# Questions at the interface of a nanobody and a glutaredoxin

The target is glutaredoxin from Eubacteriales.

Target sequence: MKDVLMFMTSWCPYCKKAFSMIDEVRGEKEAYKDVEIVTIDEDKERKYADTFDYYRVPTFYVDGEKVHEGAATIDNIRKVFELAVG

Starting nanobody, numbered sequentially rather than by an antibody scheme: QVQLQESGGGLVQPGGSLRLSCTASESSVGINYMGWYRQISGKERELVARIIIALDSIDYSDSVKGRFTITRDNTKNTVYLQMNSLKRGDTAVYYCNARKLTPRGSEEIWGQGTQVTVSS

A model of the two together, with the target as the first chain:
Amino acid sequence: MKDVLMFMTSWCPYCKKAFSMIDEVRGEKEAYKDVEIVTIDEDKERKYADTFDYYRVPTFYVDGEKVHEGAATIDNIRKVFELAVG
Amino acid sequence: QVQLQESGGGLVQPGGSLRLSCTASESSVGINYMGWYRQISGKERELVARIIIALDSIDYSDSVKGRFTITRDNTKNTVYLQMNSLKRGDTAVYYCNARKLTPRGSEEIWGQGTQVTVSS
Repeated sequence: MKDVLMFMTSWCPYCKKAFSMIDEVRGEKEAYKDVEIVTIDEDKERKYADTFDYYRVPTFYVDGEKVHEGAATIDNIRKVFELAVG
Repeated sequence: QVQLQESGGGLVQPGGSLRLSCTASESSVGINYMGWYRQISGKERELVARIIIALDSIDYSDSVKGRFTITRDNTKNTVYLQMNSLKRGDTAVYYCNARKLTPRGSEEIWGQGTQVTVSS
């Protein structure tokens, strides 16, 4: 199981849609149930977020590699889960 | 760099109790797991208990389930391990452990260890 990191803001509409899609995709396979997504609010954790090379939220990293940046489709979210389970 | 400081180890009789604590030196931002491993002399380090922060769940090893309880103080970057009904087989060095996500990948962070000795 690889580590997943998501940068977000609490008010961002694209982030809210991504959370809804994350909940949906997690329910699609038993293997996805245990995928751990560390969620970082970039407004609250600016110093930590600034060490990463991204510009838009939501942004997803899997094992330190950026795999998606910006508004996400459900297929983008499925890819994040597939990369995590590996 | 995050550093972990354990405390609370010592000598205790079988059936006794100890409480371990582990404090992170800085913000726990980006930490995925925080918990405890132990190393019994002559054996490999093994999981005792950990809090999986992203899932808000706890893993216990089978050997300690029902006897040990891990808790976290969200405001103090500290985890506690309450060890009850201690047995001679619990004698080990107990290590605090955390896993932090960084732009270069995951980092495993270990404390120095604290000795727990269960002896009659």

All structures and binding outcomes here are computed, and none is measured.

## Side chains of CDR3 and CDR1

Problem: The first trial makes the replacement T102D in the binder's CDR3. The starting design, which is the initial reference, has no reliable placement on the target, so the partners of T102 are unknown. How would you describe the impact on binding?

Solution: Negative, most likely, and the reference stays. The variant cannot be placed reliably either, so no contact explains the decline.

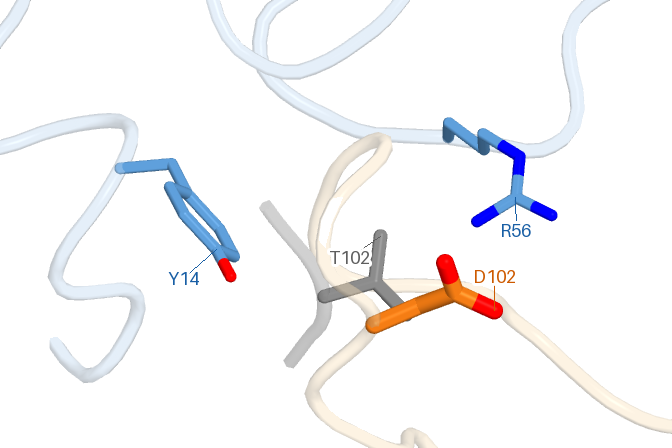
T102D with target Y14 and R56, the old binder laid onto the new pose (old side chain gray, new one orange, target residues blue). Only one of the repeated predictions is pictured each time, with dashes for its possible hydrogen bonds; the text follows the consensus of the predictions, so the two can differ.

Problem: Binder Y33, in CDR1, also has no known partners. Y33R would impair recognition of the target. True?

Solution: Not true; recognition is predicted to improve, and Y33R enters the reference. The binder now takes a definite position, with R33 forming a salt bridge to target E36. Pairing with this acidic loop residue probably provides an anchor that neutral tyrosine cannot.

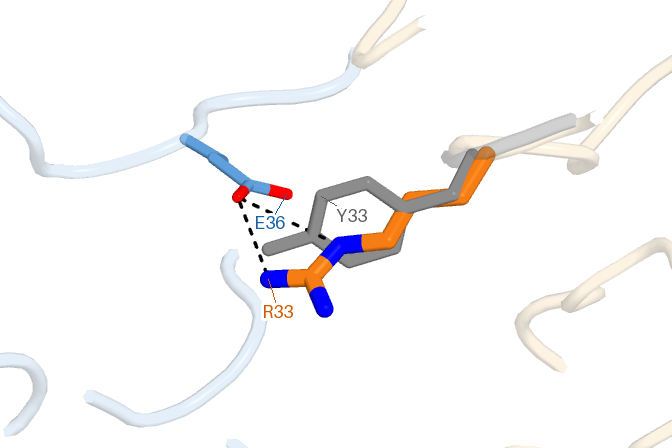
Y33R with target E36.

Problem: In CDR3, binder K100 rests against Y48 on a target helix. How is binding affected by K100R?

Solution: It isn't, really, in the prediction, so lysine stays. Arginine lies against the same tyrosine, suggesting that one long, positive side chain serves about as well as the other.

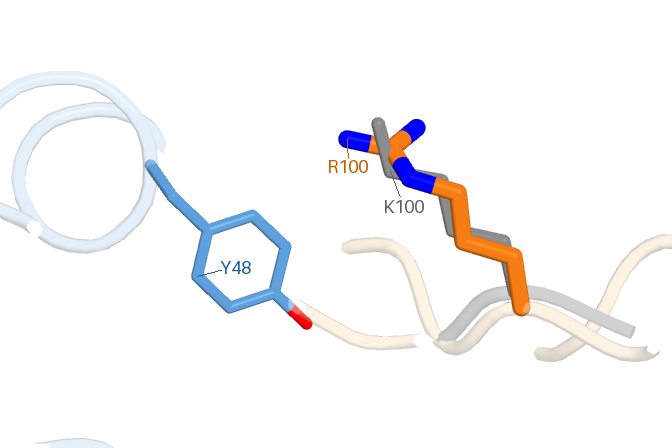
K100R with target Y48.

Problem: Binder T102 now grazes target Y48 and F52. What impact does T102Y have on binding?

Solution: Negligible, most likely, and the replacement is not kept. Tyrosine only brushes target F52 and G64, while binder N32 loses its hydrogen bond to target E36. The ring seems to fit without finding a surface to settle against.

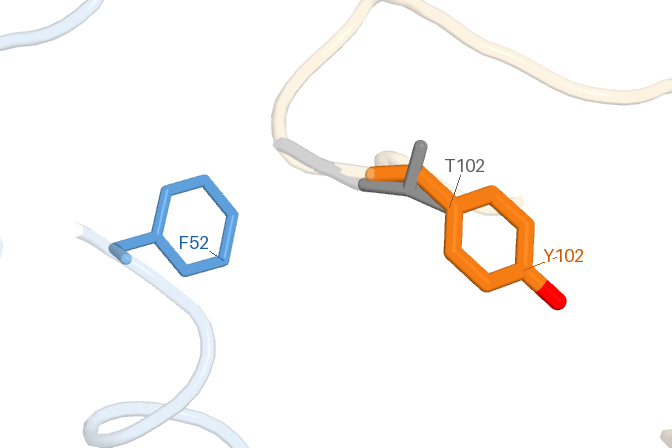
T102Y with target F52.

Problem: Binder R99, in CDR3, forms a salt bridge with target D3. R99H would impair recognition. True?

Solution: True, recognition is expected to suffer, so R99 remains. Histidine makes no lasting contact, although binder A54 gains packing against target V38. Shorter and mostly uncharged, histidine is probably unable to hold the aspartate.

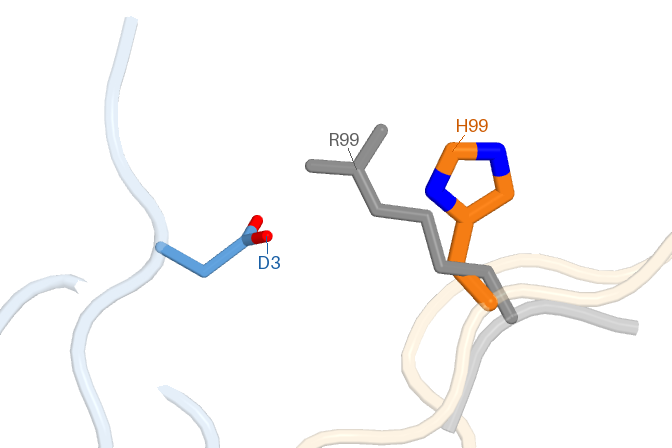
R99H with target D3.

## CDR2 and CDR1 along the target's loops and strand

Problem: Binder L55, in CDR2, lies against target loop residues D34 and E36. How is binding affected by L55I?

Solution: Negatively, by prediction, and leucine is retained. The variant has no dependable position on the target. Since the two side chains match in size and are both hydrophobic, isoleucine's branching next to the backbone is a plausible cause.

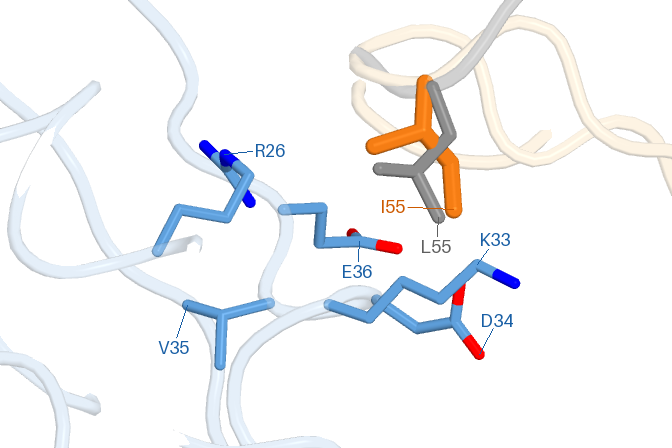
L55I with target R26, K33, D34, V35 and E36.

Problem: In CDR1, binder S27 makes glancing contact with target E45. How would you describe the impact of S27D?

Solution: Most likely negligible for binding, and the reference is unchanged. Aspartate has no persistent partner, while binder N32 picks up contact with target V38. Position 27 may be peripheral enough for an acid to stay clear of the glutamate.

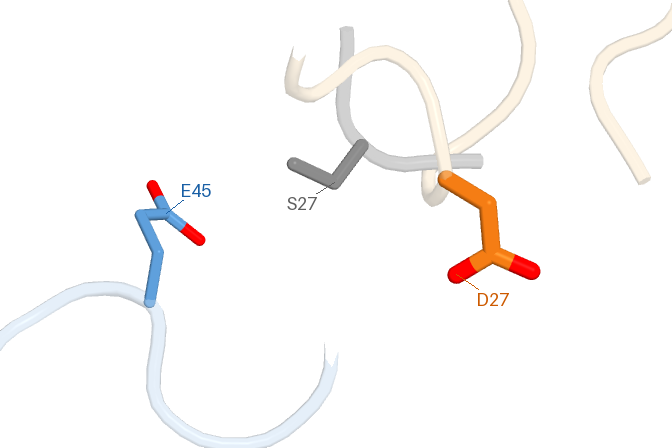
S27D with target E45.

Problem: L55Q puts a polar amide where the binder's leucine meets target D34 and E36. This would impair recognition. True?

Solution: True, modelled recognition declines, and L55 stays. Glutamine hydrogen-bonds to the backbone of target D34 and still lies against E36, and binder N32 gains contact with target V38. These contacts alone do not explain the loss. Perhaps the new bond fails to repay the cost of taking an amide out of water.

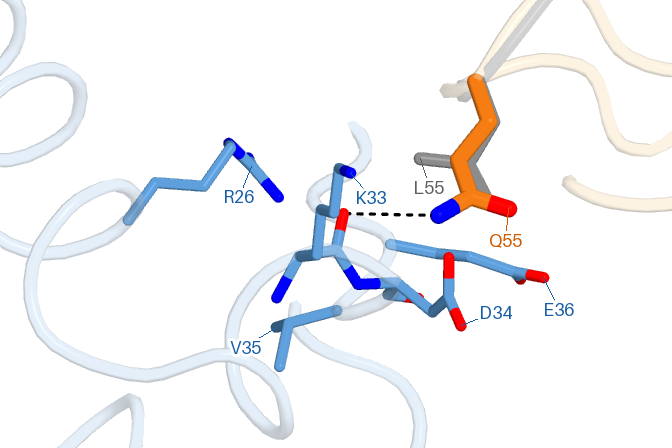
L55Q with target R26, K33, D34, V35 and E36.

Problem: Binder G30, in CDR1, lightly touches I40 on a target strand and Y48 on the nearby helix. How is binding affected by G30R?

Solution: Very negatively, the prediction says, so glycine remains. The binder no longer has a reliable placement. A long, charged side chain is probably hard to accommodate so close to these largely nonpolar residues.

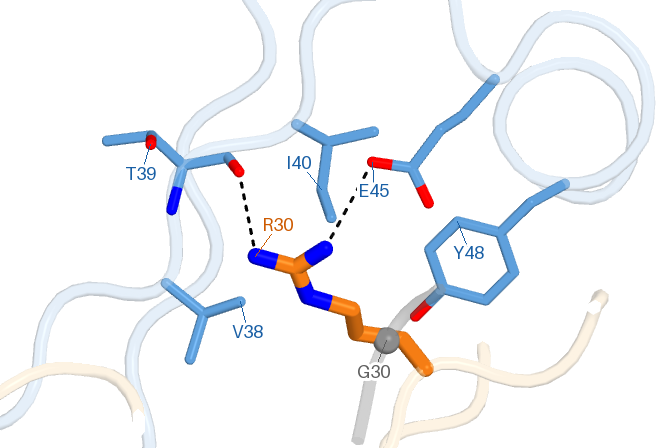
G30R with target V38, T39, I40, E45 and Y48.

Problem: G30D gives the same binder glycine, beside target I40 and Y48, a short acidic side chain. What is the impact on binding?

Solution: Strongly negative, most likely, and the replacement is dropped. Again no convincing complex emerges. With either charge faring badly, the cause may be crowding, burial of a charge, or loss of a backbone shape that glycine allows.

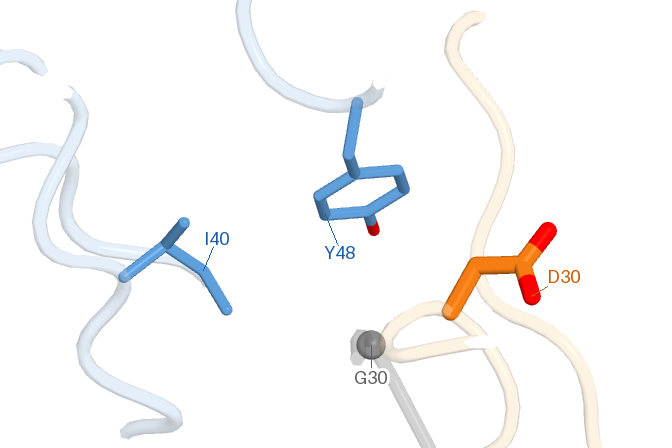
G30D with target I40 and Y48.

## CDR3 and the target's aromatic residues

Problem: Binder P103, in CDR3, sits against target T51 and F52. P103I would impair recognition. True?

Solution: Not true; predicted recognition improves, and the reference becomes Y33R/P103I. Isoleucine keeps target F52 and trades T51 for the strand residue Y61, while binder A54 gains contact with target V38. A branched hydrocarbon probably suits these aromatic rings, and removing proline may also let the loop adjust.

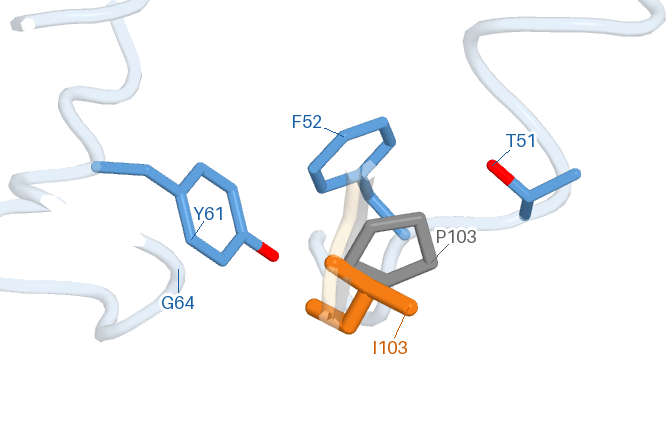
P103I with target T51, F52, Y61 and G64.

Problem: In this reference, binder K100 only skims target Y48. How is binding affected by K100L?

Solution: Positively, as computed, making Y33R/K100L/P103I the reference. Leucine has no sustained contact with the target, so the contacts do not explain the gain. Given that lysine and arginine fare alike, shedding a positive charge or changing the loop's own packing may be what helps.

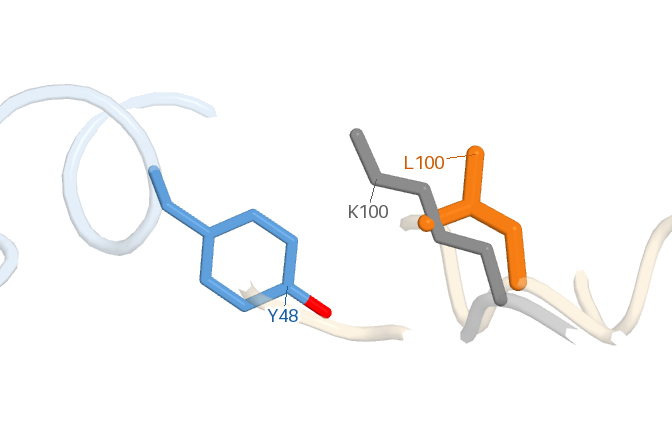
K100L with target Y48.

## Around the target's acidic residues and F52

Problem: Binder L55 still rests on target D34 and E36. How would you describe the impact of L55F on binding?

Solution: Negligible, most likely, so leucine stays. Phenylalanine spreads across target R26, D34, V35 and E36, but binder A54 loses contact with target V38, and the changes may cancel. Unlike isoleucine or glutamine, phenylalanine shares leucine's combination of nonpolar character and an unbranched first side-chain carbon.

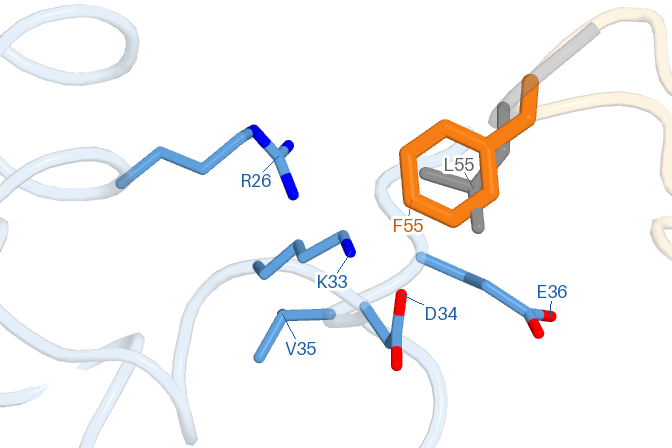
L55F with target R26, K33, D34, V35 and E36.

Problem: Binder T102 sits at the fringe of target Y48, F52 and G64. T102R would impair recognition. True?

Solution: True, and the predicted loss is large, so threonine is kept. Arginine makes the same faint contacts, but binder S106 loses its hydrogen bond to target D3 and its backbone hydrogen bond to target D63. Since bulky tyrosine is tolerated in an earlier reference and aspartate is unfavorable in the starting design, charge may disturb this loop more than size does.

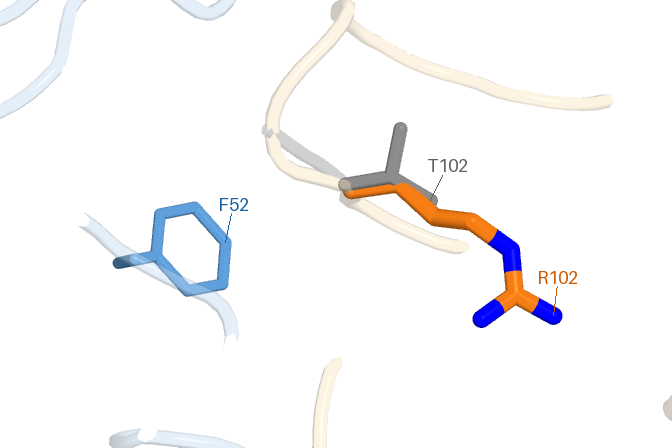
T102R with target F52.

Problem: Binder A54, in CDR2, nestles against target E36, I37 and V38. How is binding affected by A54D?

Solution: Negatively, by a wide computed margin, and alanine remains. Aspartate keeps target I37 and V38 but loses E36. A carboxylate is probably ill suited to a spot against a hydrophobic strand and next to another acid.

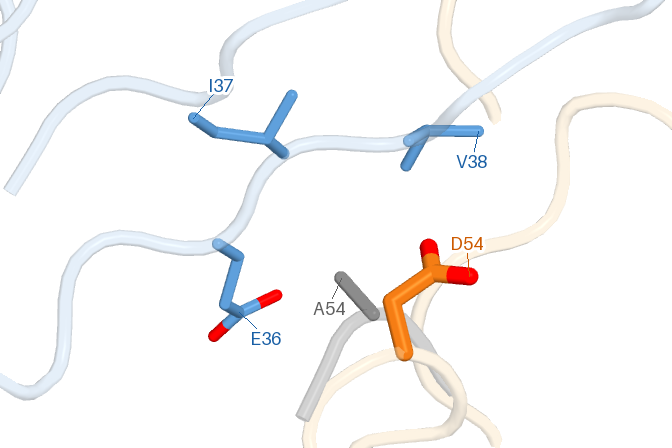
A54D with target E36, I37 and V38.

## CDR1 facing target E36 to Y48

Problem: Binder R33 forms a salt bridge with target E36, and R33K preserves its positive charge. What is the impact on binding?

Solution: Sharply negative, most likely, so arginine stays. Lysine keeps the salt bridge, yet binder S106 loses its backbone hydrogen bond to target D63. Charge alone appears insufficient: arginine's flat, branched tip may set a geometry on which the wider interface depends.

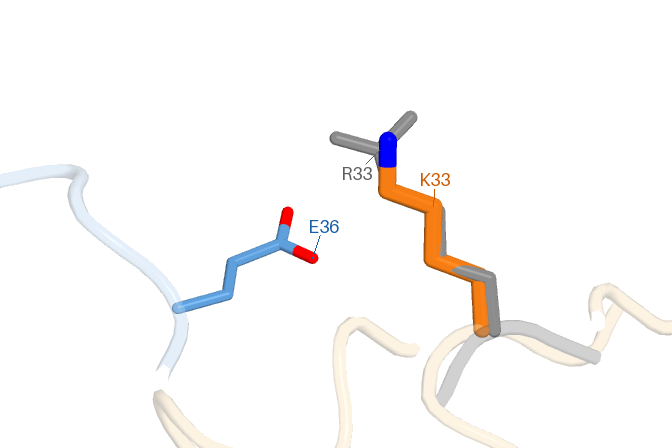
R33K with target E36.

Problem: R33V exchanges the binder's salt-bridge partner for target E36 with a small hydrophobic residue. This would impair recognition. True?

Solution: True, recognition is predicted to fall steeply, and the reference holds. The variant cannot be positioned with confidence. Valine has neither arginine's charge nor its reach, which fits the idea that R33 anchors the complex.

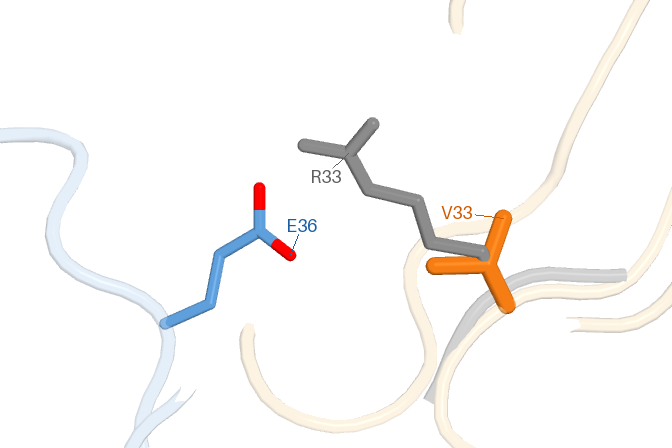
R33V with target E36, the variant laid onto the earlier design's pose.

Problem: Binder G30 lies just within reach of target I40 and Y48. How is binding affected by G30W?

Solution: Negatively in the prediction, though less severely than with the charged replacements, and glycine is kept. Tryptophan covers target V38, I40, E45 and Y48, but binder V29 loses target E45 and Y48, and binder I103 loses target Y61. The ring may suit this surface better than a charge does, while its bulk displaces existing contacts.

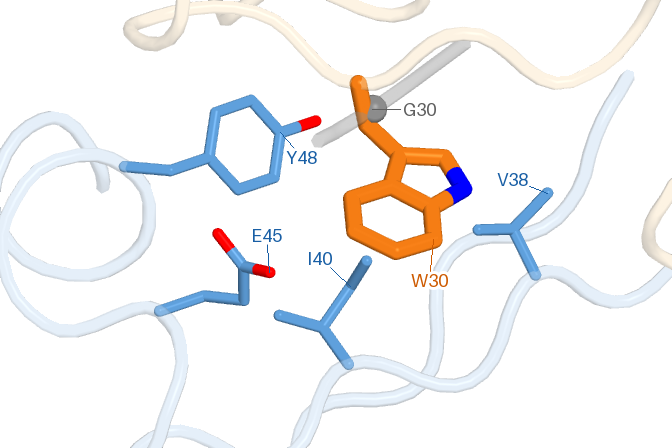
G30W with target V38, I40, E45 and Y48.

## The whole interface

The best design overall is Y33R/K100L/P103I. It is predicted to bind far better than the start, with moderate confidence in the modelled interface.

Final sequence: QVQLQESGGGLVQPGGSLRLSCTASESSVGINRMGWYRQISGKERELVARIIIALDSIDYSDSVKGRFTITRDNTKNTVYLQMNSLKRGDTAVYYCNARLLTIRGSEEIWGQGTQVTVSS

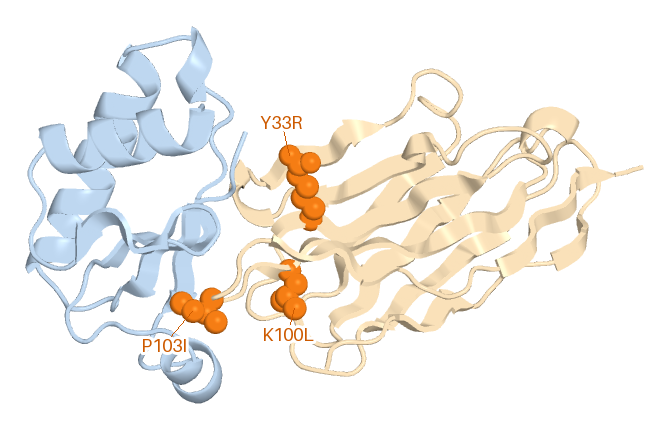
The final complex, with the target pale blue, the binder pale orange and the Y33R/K100L/P103I side chains as orange spheres.

The predictions favor a binder that meets the target's acidic loop residues with arginine, R33 at target E36 and R99 at target D3. Hydrogen bonds accompany these salt bridges, from binder N32 to target D3 and E36, and from binder S106 to target D3 and D63.

They also favor well-fitted nonpolar side chains: isoleucine at binder position 103 against target F52 and Y61, alanine at 54 against target E36, I37 and V38, and leucine or phenylalanine at 55 over target D34 and E36. Leucine is preferred to lysine at 100 despite having no stable partner. Further packing, untested by any replacement, comes from binder V29 on target E45 and Y48, binder I52 on target E36, and binder L101 on target D3, L5 and V38. L101 also makes a backbone hydrogen bond to target Y48.

On the binder, the predictions argue against replacing G30, placing aspartate at 54 or either charge at 102, using isoleucine or glutamine at 55, and giving up either arginine, even for lysine at 33. They favor preserving the fit across all three loops over adding contacts at one position at the expense of others.